The target is Prp, a ribosomal processing cysteine protease from Bacillus. Its site is a largely helical surface where glycines and alanines lie among larger hydrophobic side chains, with a few hydroxyl groups and a charged edge.

Target sequence: MIEINITRASNQLLKSVTISGHAEYDEPGKDIVCAGVSAVTFGAANAVEELCGIALHVEQGKSGFLRFVIPTGMDGDKLEKTHFLMEGMLVSLKTIEESYSDFIKITTN

The starting design is a three-helix minibinder of 76 residues: SVEKKALKFFAKKMKEYAESDGKSLEDHLKVLTEIIEYLADLKKNASDDDKKKLDKMETAVKEMAEAIKKLIEESQ

In silico complex, binder last:
């Protein structure tokens, strides 16, 4: 199972995204559920970096672990762009979860 | 600005989709495609600087759409 953990600041802005585990929908290297989650997640992170001109803090661990931390202290324009893109990412991840609910769980703390 | 217009449209369409009943991968792809088409339309009359910003947003949405499309194709 892929576990996606979302944290939000007190103002409801996205603070971090942590992805761990494996879907186990198919064999490693053939698992379309893992590929879909990775493509959506990395696509959104790259867009934030390119559009907002910021460097996301990316922590990559052992197989199946990935964490993004959204920087604090951005000005209003960069913050708004980052917020819209990351919320769009979450909508896409939740859509994948709806279709593959036995293999993905999204939790917001 | 045209960039704010694009971001507001993106946020609006994604929120409408997220609040709908019976969300599916196919419906999500339709929403992402609508956003891509809107961005393409905005670029027709945009300045060169605005086109560059819209290109970056379009690339991000296309990557999301491609991921969803592959999941649909594998489920058939």
């Amino acid at each position: 199972m892929i576990e996606i953990n979302i944290t939000r600041a007190s103002n409801q802005l996205l603070k971090s995204v942590t992805i761990s585990g494996h879907a186990e929908y198919d064999e490693p290297g053939k698992d379309i559920v893992c590929a879909g989650v990775s493509a959506v997640t990395f696509g959104a992170a790259n867009a934030v970096e390119e559009l907002c001109g910021i460097a996301l803090h990316v922590e990559q661990g052992k197989s199946g672990f990935l964490r993004f931390v959204i920087p604090t202290g951005m000005d209003g324009d960069k913050l708004e762009k980052t917020h819209f893109l990351m919320e769009g990412m979450l909508v896409s991840l939740k859509t994948i979860e709806e279709s593959y609910s036995d293999f993905i769980k999204i939790t917001t703390n | 600005s045209v960039e704010k217009k694009a971001l507001k449209f993106f946020a609006k369409k994604m929120k409408e989709y997220a609040e709908s009943d019976g969300k599916s991968l196919e419906d999500h792809l339709k929403v992402l495609t609508e956003i891509i088409e809107y961005l393409a339309d905005l670029k027709k009359n945009a300045s060169d600087d605005d086109k560059k910003k819209l290109d970056k947003m379009e690339t991000a949405v296309k990557e999301m759409a491609e991921a969803i499309k592959k999941l649909i194709e594998e489920s058939q």

All structures and outcomes here are computed, so better and worse reflect predictions about the interface rather than measured affinities. Each mutant is made from, and compared with, the incumbent, the best design so far.

The edit Y17K replaces a tyrosine in the binder's first helix that rests against target Val91 and Thr95 and hydrogen-bonds to the latter. Carrying Y17K, the binder is predicted to attach less firmly. The mutant cannot be placed reliably; a flexible, charged chain is probably a poor substitute for a ring on this partly nonpolar patch.

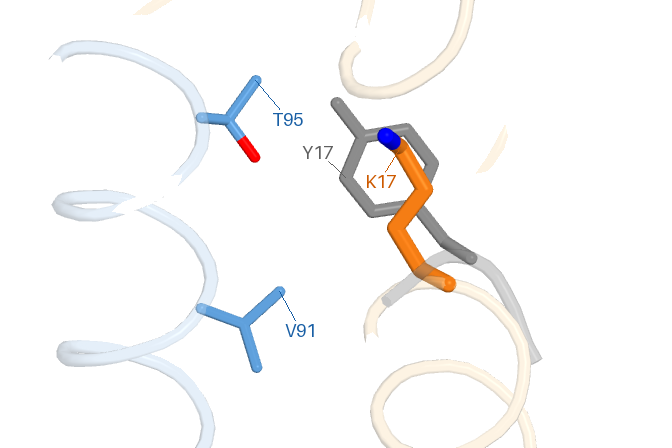
Y17K is shown with the old side chain in gray, the new one in orange, and target Val91 and Thr95 in blue. Each close-up shows one of several predicted models, with close polar atoms joined by dashes; a bond that most other predictions lack is treated as absent in the text.

Y17H exchanges the same tyrosine for a smaller ring. The result is a tighter binder in the prediction, and it becomes the incumbent. His17 keeps the hydrogen bond to target Thr95 but gives up the packing, while binder Lys8 gains target Phe84 and binder Leu25 gains target Ile96 and Tyr100. A compact polar ring may let the helices settle closer.

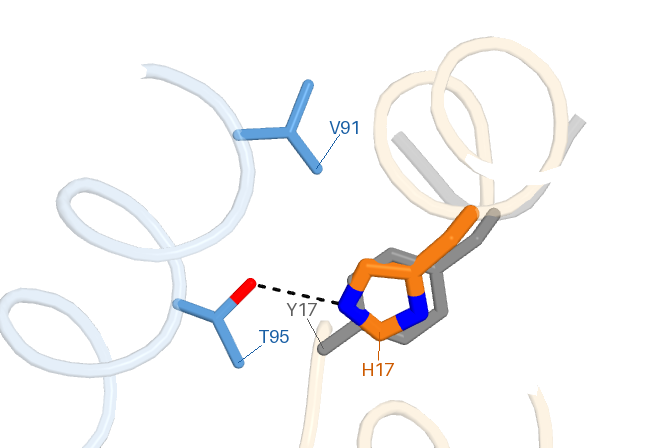
Y17H is shown beside target Val91 and Thr95.

M64Y alters a methionine in the binder's third helix that lies against target Ala44. For this binder, the edit hinders predicted binding. No dependable arrangement emerges, but a rigid tyrosine plausibly fits badly where methionine can bend to follow the surface.

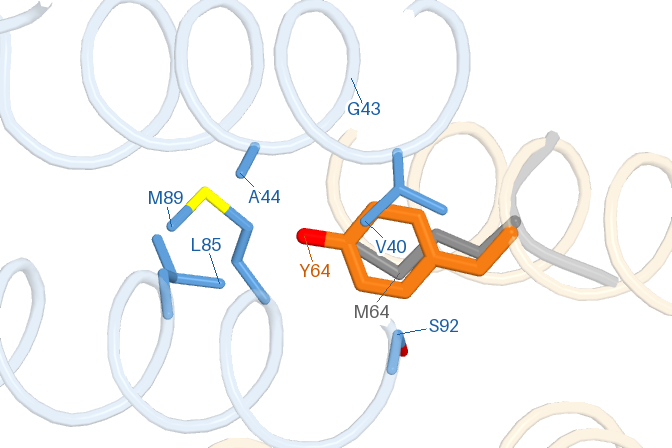
M64Y appears among target Val40, Gly43, Ala44, Leu85, Met89 and Ser92.

L25G removes a side chain in the binder's second helix that contacts target Thr95, Ile96, Ser99 and Tyr100. As modeled, it appears to impair binding severely. The binder's position becomes uncertain, probably because glycine leaves this patch uncovered and may also loosen the helix.

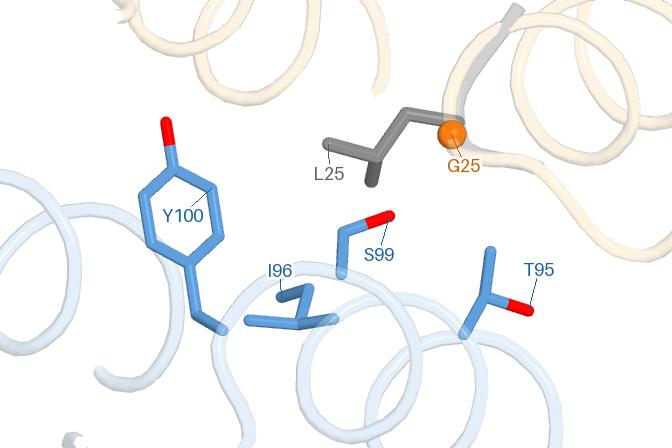
L25G is laid onto the earlier design's pose, with target Thr95, Ile96, Ser99 and Tyr100.

K23G, H28N and I68V come together. In the binder, loop residue Lys23 grazes target Thr95 and Glu98, second-helix His28 sits against target Ser92 and Thr95 with a hydrogen bond to the serine, and third-helix Ile68 meets target Ile96. Computation suggests much poorer binding. The complex has no trustworthy geometry; shortening all three side chains may leave gaps, but the loss cannot be assigned to any one edit.

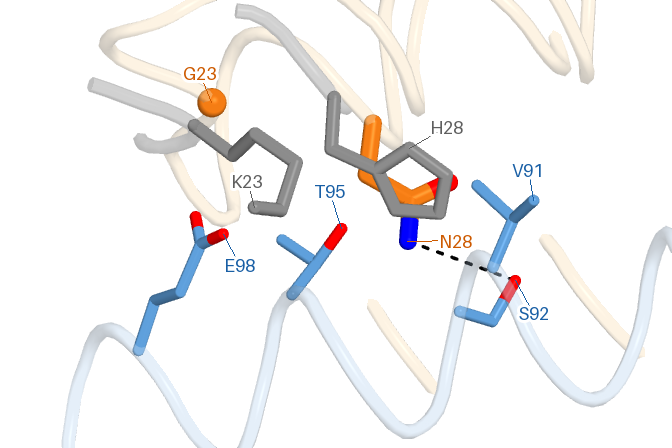
H28N and K23G are drawn with target Val91, Ser92, Thr95 and Glu98.

F10Y changes a first-helix ring lying on target Phe84, Leu85 and Gly88, while A67G trims a third-helix alanine that skims target Gly36, Ala39 and Val40. With both edits, the binder is expected to attach more firmly, and both are carried forward. Tyr10 keeps the ring contacts and adds a hydrogen bond to the backbone of target Leu85; Gly67 makes only light contact. Binder Glu63, Met64 and Lys70 now reach target Ala39, Gly43 and Ile32, respectively. The new hydroxyl, a closer approach of the third helix, or both could be responsible.

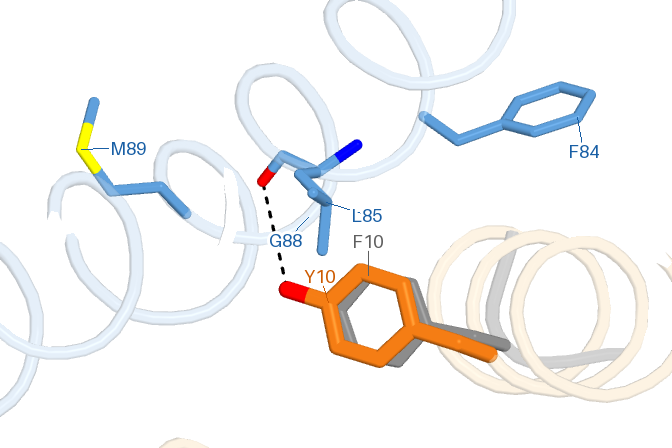
F10Y is shown with target Phe84, Leu85, Gly88 and Met89.

H28F puts a nonpolar ring in place of the histidine that touches target Thr95 and hydrogen-bonds to Ser92. The mutant is computed to be a looser binder than the incumbent. Phe28 covers target Val91, Ser92 and Thr95 without that bond, and contacts lapse elsewhere, including binder Leu25 with target Tyr100 and binder Met64 with target Gly43. Both lost polarity and added bulk may count against it.

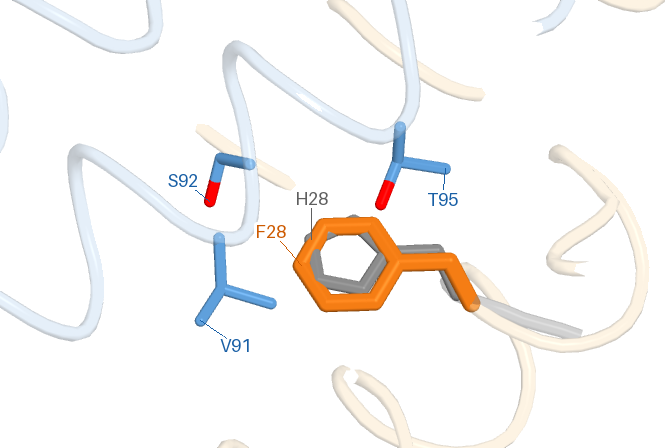
H28F appears beside target Val91, Ser92 and Thr95.

H28P substitutes proline for the same partner of target Ser92 and Thr95. This edit greatly hinders predicted binding. The model finds no convincing placement. Proline cannot reproduce histidine's hydrogen bond and, lacking a backbone amide hydrogen, probably distorts the second helix as well.

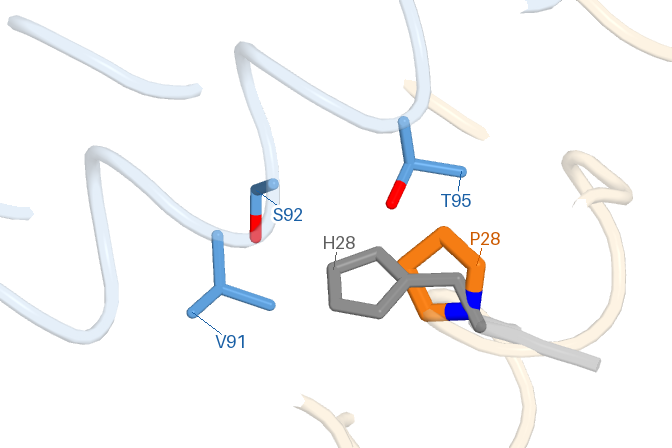
H28P is drawn with target Val91, Ser92 and Thr95.

M57I, G67V and S75D all fall in the binder's third helix, where Met57 contacts target Leu51, Gly67 brushes target Gly36 and Ala39, and Ser75 just reaches target Tyr100. Modeled together, they appear to impair binding. Ile57 and Asp75 keep those partners, while Val67 presses on target Gly36 and Val40. Binder Leu7 gains target Phe84, but binder Tyr10 loses target Leu85 and binder Leu25 loses target Tyr100. Valine may wedge the helices apart, though its effect is not isolated.

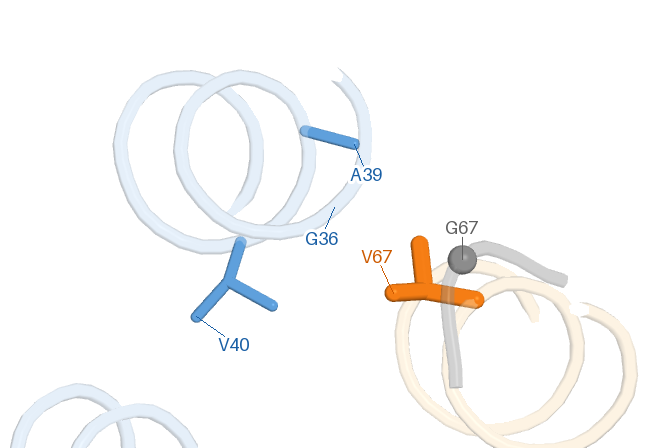
G67V is shown opposite target Gly36, Ala39 and Val40.

G67S alone adds a small polar side chain at the glycine facing target Gly36 and Ala39. The calculation suggests poorer binding. Ser67 only grazes target Ala35, Gly36 and Ala39; binder Glu63 loses target Ala39, and binder Tyr10 loses its hydrogen bond to target Leu85. Even serine seems to be awkward where the helices pass so closely.

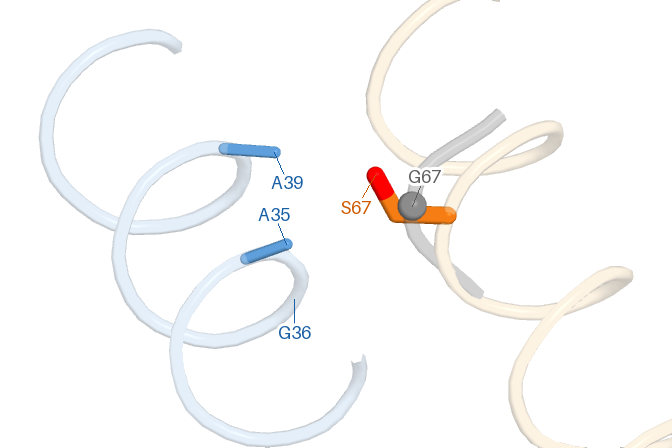
G67S is shown opposite target Ala35, Gly36 and Ala39.

E74I, near the end of the binder's third helix, replaces a glutamate that contacts target Tyr25 and Ile32 and hydrogen-bonds to that tyrosine. Carrying it, the binder is predicted to attach about as firmly, and the incumbent stays. Ile74 retains only the Ile32 contact, which suggests that glutamate's hydrogen bond brings little net benefit.

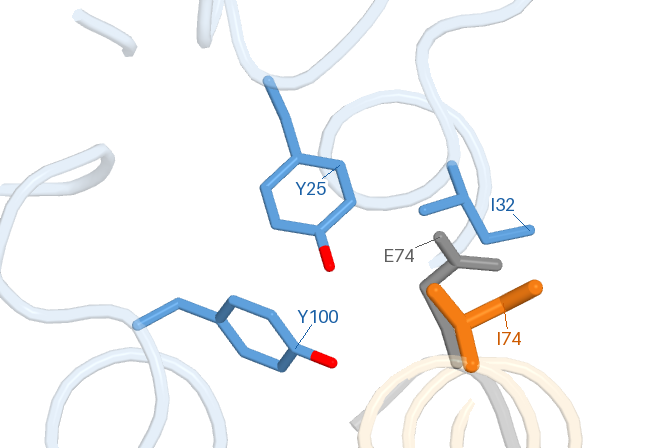
E74I appears with target Tyr25, Ile32 and Tyr100.

H28Y places a larger, hydroxyl-bearing ring where histidine meets target Ser92 and Thr95. The resulting binder is predicted to be looser than the incumbent. Tyr28 keeps both contacts, hydrogen-bonds to Ser92 and adds target Val91, so the contacts do not explain the decline. Taken with H28F, it hints that a larger ring is unwelcome whether or not it makes the bond.

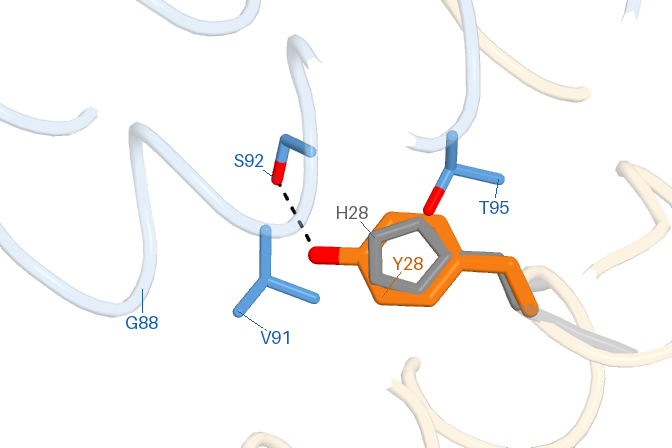
H28Y is drawn with target Gly88, Val91, Ser92 and Thr95.

E3L, S24Q and L71Y span the binder. First-helix Glu3 forms a salt bridge with target Lys81, and loop residue Ser24 skims target Thr95. Third-helix Leu71 nestles among target Ile32, Val33, Gly36, Ile96 and Tyr100, its backbone hydrogen-bonded to the tyrosine. The combination hinders modeled binding. Leu3 trades the salt bridge for contact with target Leu51, and Gln24 remains peripheral. Tyr71 hydrogen-bonds to the backbone of target Val33 and Val37 but leaves Ile32. Although binder Lys23 gains a backbone hydrogen bond to target Glu98, binder Tyr10, Leu25 and Met64 all give up interactions. The lost charge pair or the bulkier ring may outweigh the new bonds.

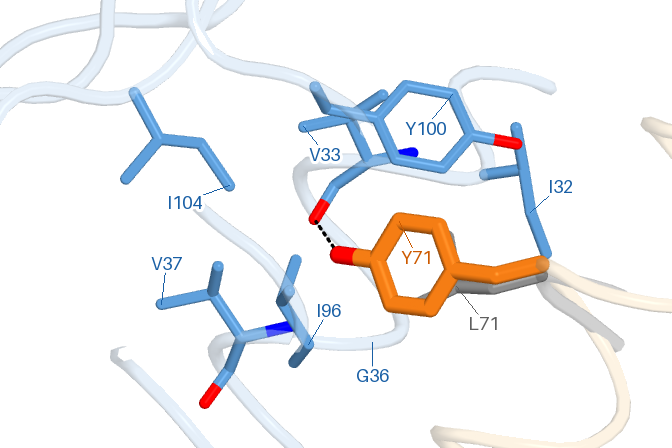
L71Y appears among target Ile32, Val33, Gly36, Val37, Ile96, Tyr100 and Ile104.

L25M, L71Q and E74N change the two binder leucines that share target Ile96 and Tyr100, along with the glutamate beside target Tyr25 and Ile32. In the model, this set appears to impair binding severely. No reliable complex results. Putting polar glutamine into a hydrophobic hollow is a plausible cause, although the other edits may contribute.

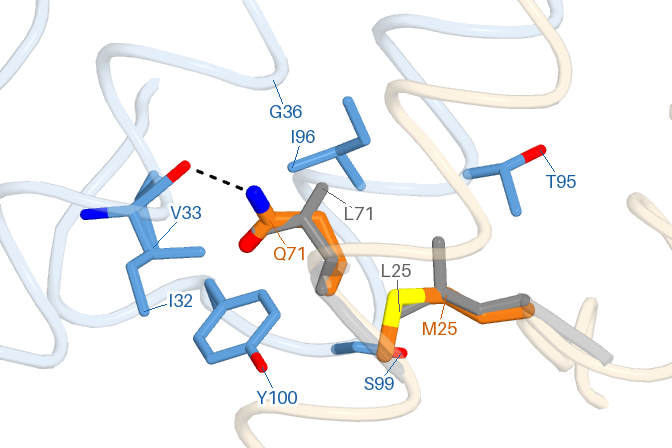
L71Q and L25M are shown with target Ile32, Val33, Gly36, Thr95, Ile96, Ser99 and Tyr100.

Y10V replaces the ring that lies across target Phe84, Leu85 and Gly88 and hydrogen-bonds to the Leu85 backbone. The prediction points to far poorer binding. The mutant's placement is unresolved. Valine is probably too short to fill the space over target Gly88, and its branching is also less suited to a helix.

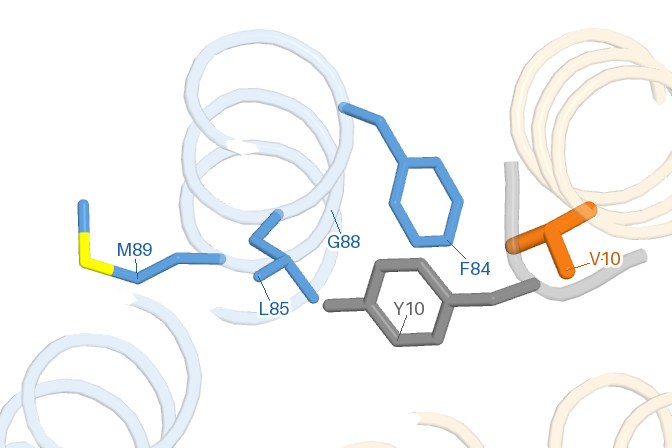
Y10V is drawn with target Phe84, Leu85, Gly88 and Met89.

L25P, H28F and K56A alter the binder leucine on target Thr95, Ile96, Ser99 and Tyr100, the histidine bonded to target Ser92, and a third-helix lysine salt-bridged to target Glu50. Carrying these, the binder is expected to attach far less firmly. Pro25 retains only target Ser99, Phe28 again lacks the hydrogen bond, and Ala56 scarcely reaches target Ala47 and Glu50. Contacts also shift along the third helix. Since H28F alone costs less, the stripped leucine patch or the missing salt bridge probably adds to the damage.

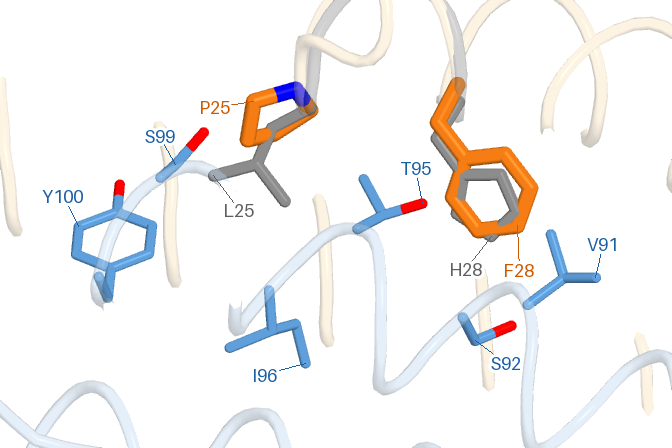
L25P and H28F appear with target Val91, Ser92, Thr95, Ile96, Ser99 and Tyr100.

E74A shortens the glutamate that touches target Tyr25 and Ile32. This mutant is computed to be a tighter binder and becomes the incumbent. Ala74 keeps the Ile32 contact and hydrogen-bonds to target Tyr25 through its own backbone. Because isoleucine also removes the charge yet brings no clear gain, alanine's small size or preference for helices is the likelier advantage.

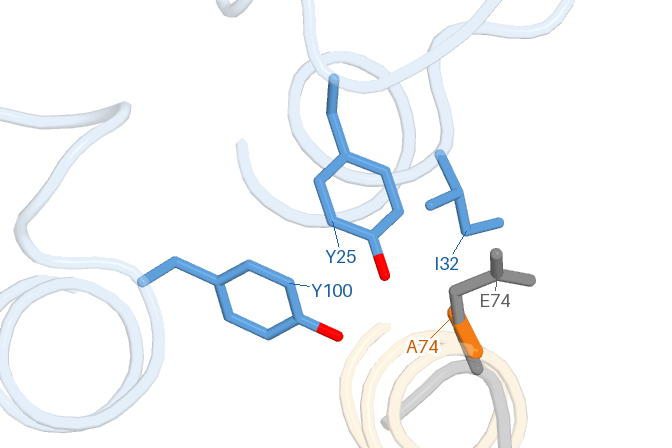
E74A is shown with target Tyr25, Ile32 and Tyr100.

K4R changes a first-helix lysine salt-bridged to target Asp77 and Glu80, while M57F and E63T change third-helix residues resting on target Leu51 and Ala39, respectively. For this binder, the three edits help predicted binding, and all are kept. Arg4 preserves the salt bridges, Thr63 stays on target Ala39, and Phe57 spans target Leu51 and Leu85. Binder Leu7 also gains target Leu51. The hydrogen bonds from binder Tyr10 and Ala74 disappear, as does the contact of binder Lys23 with target Glu98. Fuller hydrophobic packing may outweigh these losses, but no single edit can be credited.

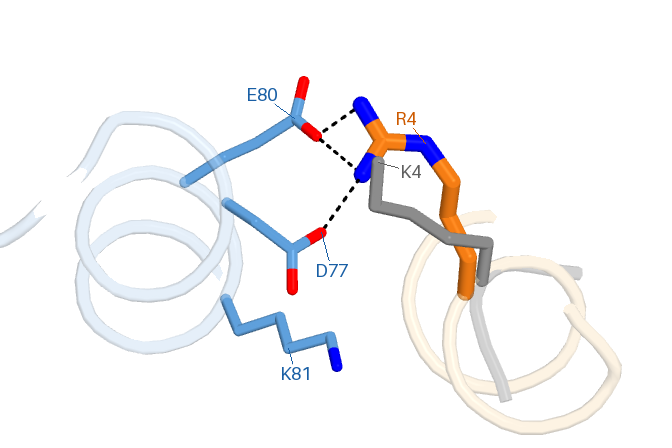
K4R is drawn with target Asp77, Glu80 and Lys81.

The best design overall carries K4R, F10Y, Y17H, M57F, E63T, A67G and E74A. Its interface is modeled with confidence, and it is predicted to bind far better than the starting design.

Final sequence: SVERKALKFYAKKMKEHAESDGKSLEDHLKVLTEIIEYLADLKKNASDDDKKKLDKFETAVKTMAEGIKKLIEASQ

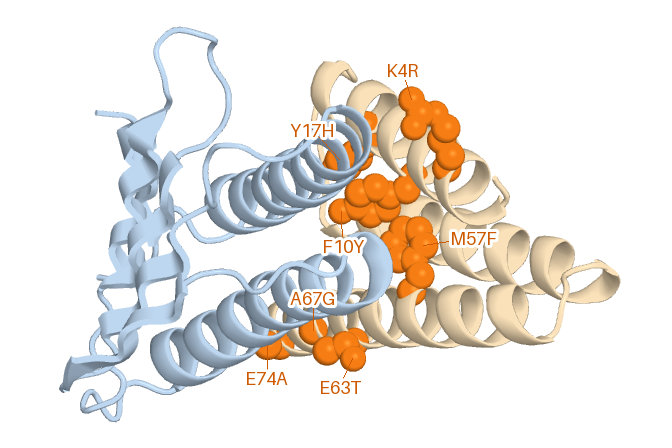
The whole final complex is shown with the target in pale blue, the binder in pale orange, and side chains that differ from the start as orange spheres.

Against this target, the predictions favor broad hydrophobic coverage with closely sized polar groups. Binder position 10 suits an aromatic ring over target Phe84, Leu85 and Gly88; the ring seems more important than its hydrogen bond, which the best design lacks. Position 25 favors leucine against target Ile96 and Tyr100, and position 64 favors methionine over tyrosine beside target Gly43 and Ala44. Histidine is the preferred residue among those tried at positions 17 and 28, where it bonds to target Thr95 and Ser92, respectively. Small residues do well at 67, with glycine opposite target Gly36, and at 74, with alanine beside target Ile32.

With support only from combined edits, the predictions also favor binder Ile68 and Leu71 around target Ile96, Phe57 across target Leu51 and Leu85, and complementary charges at the edge: binder Glu3 for target Lys81, and binder Arg4 for target Asp77 and Glu80. They disfavor cutting back the side chains at 10 and 25, proline in the second helix, lysine at 17, larger rings at 28 and added bulk at 67. An extra hydrogen bond or contact is no assurance of a predicted gain, especially when it unsettles the fit elsewhere.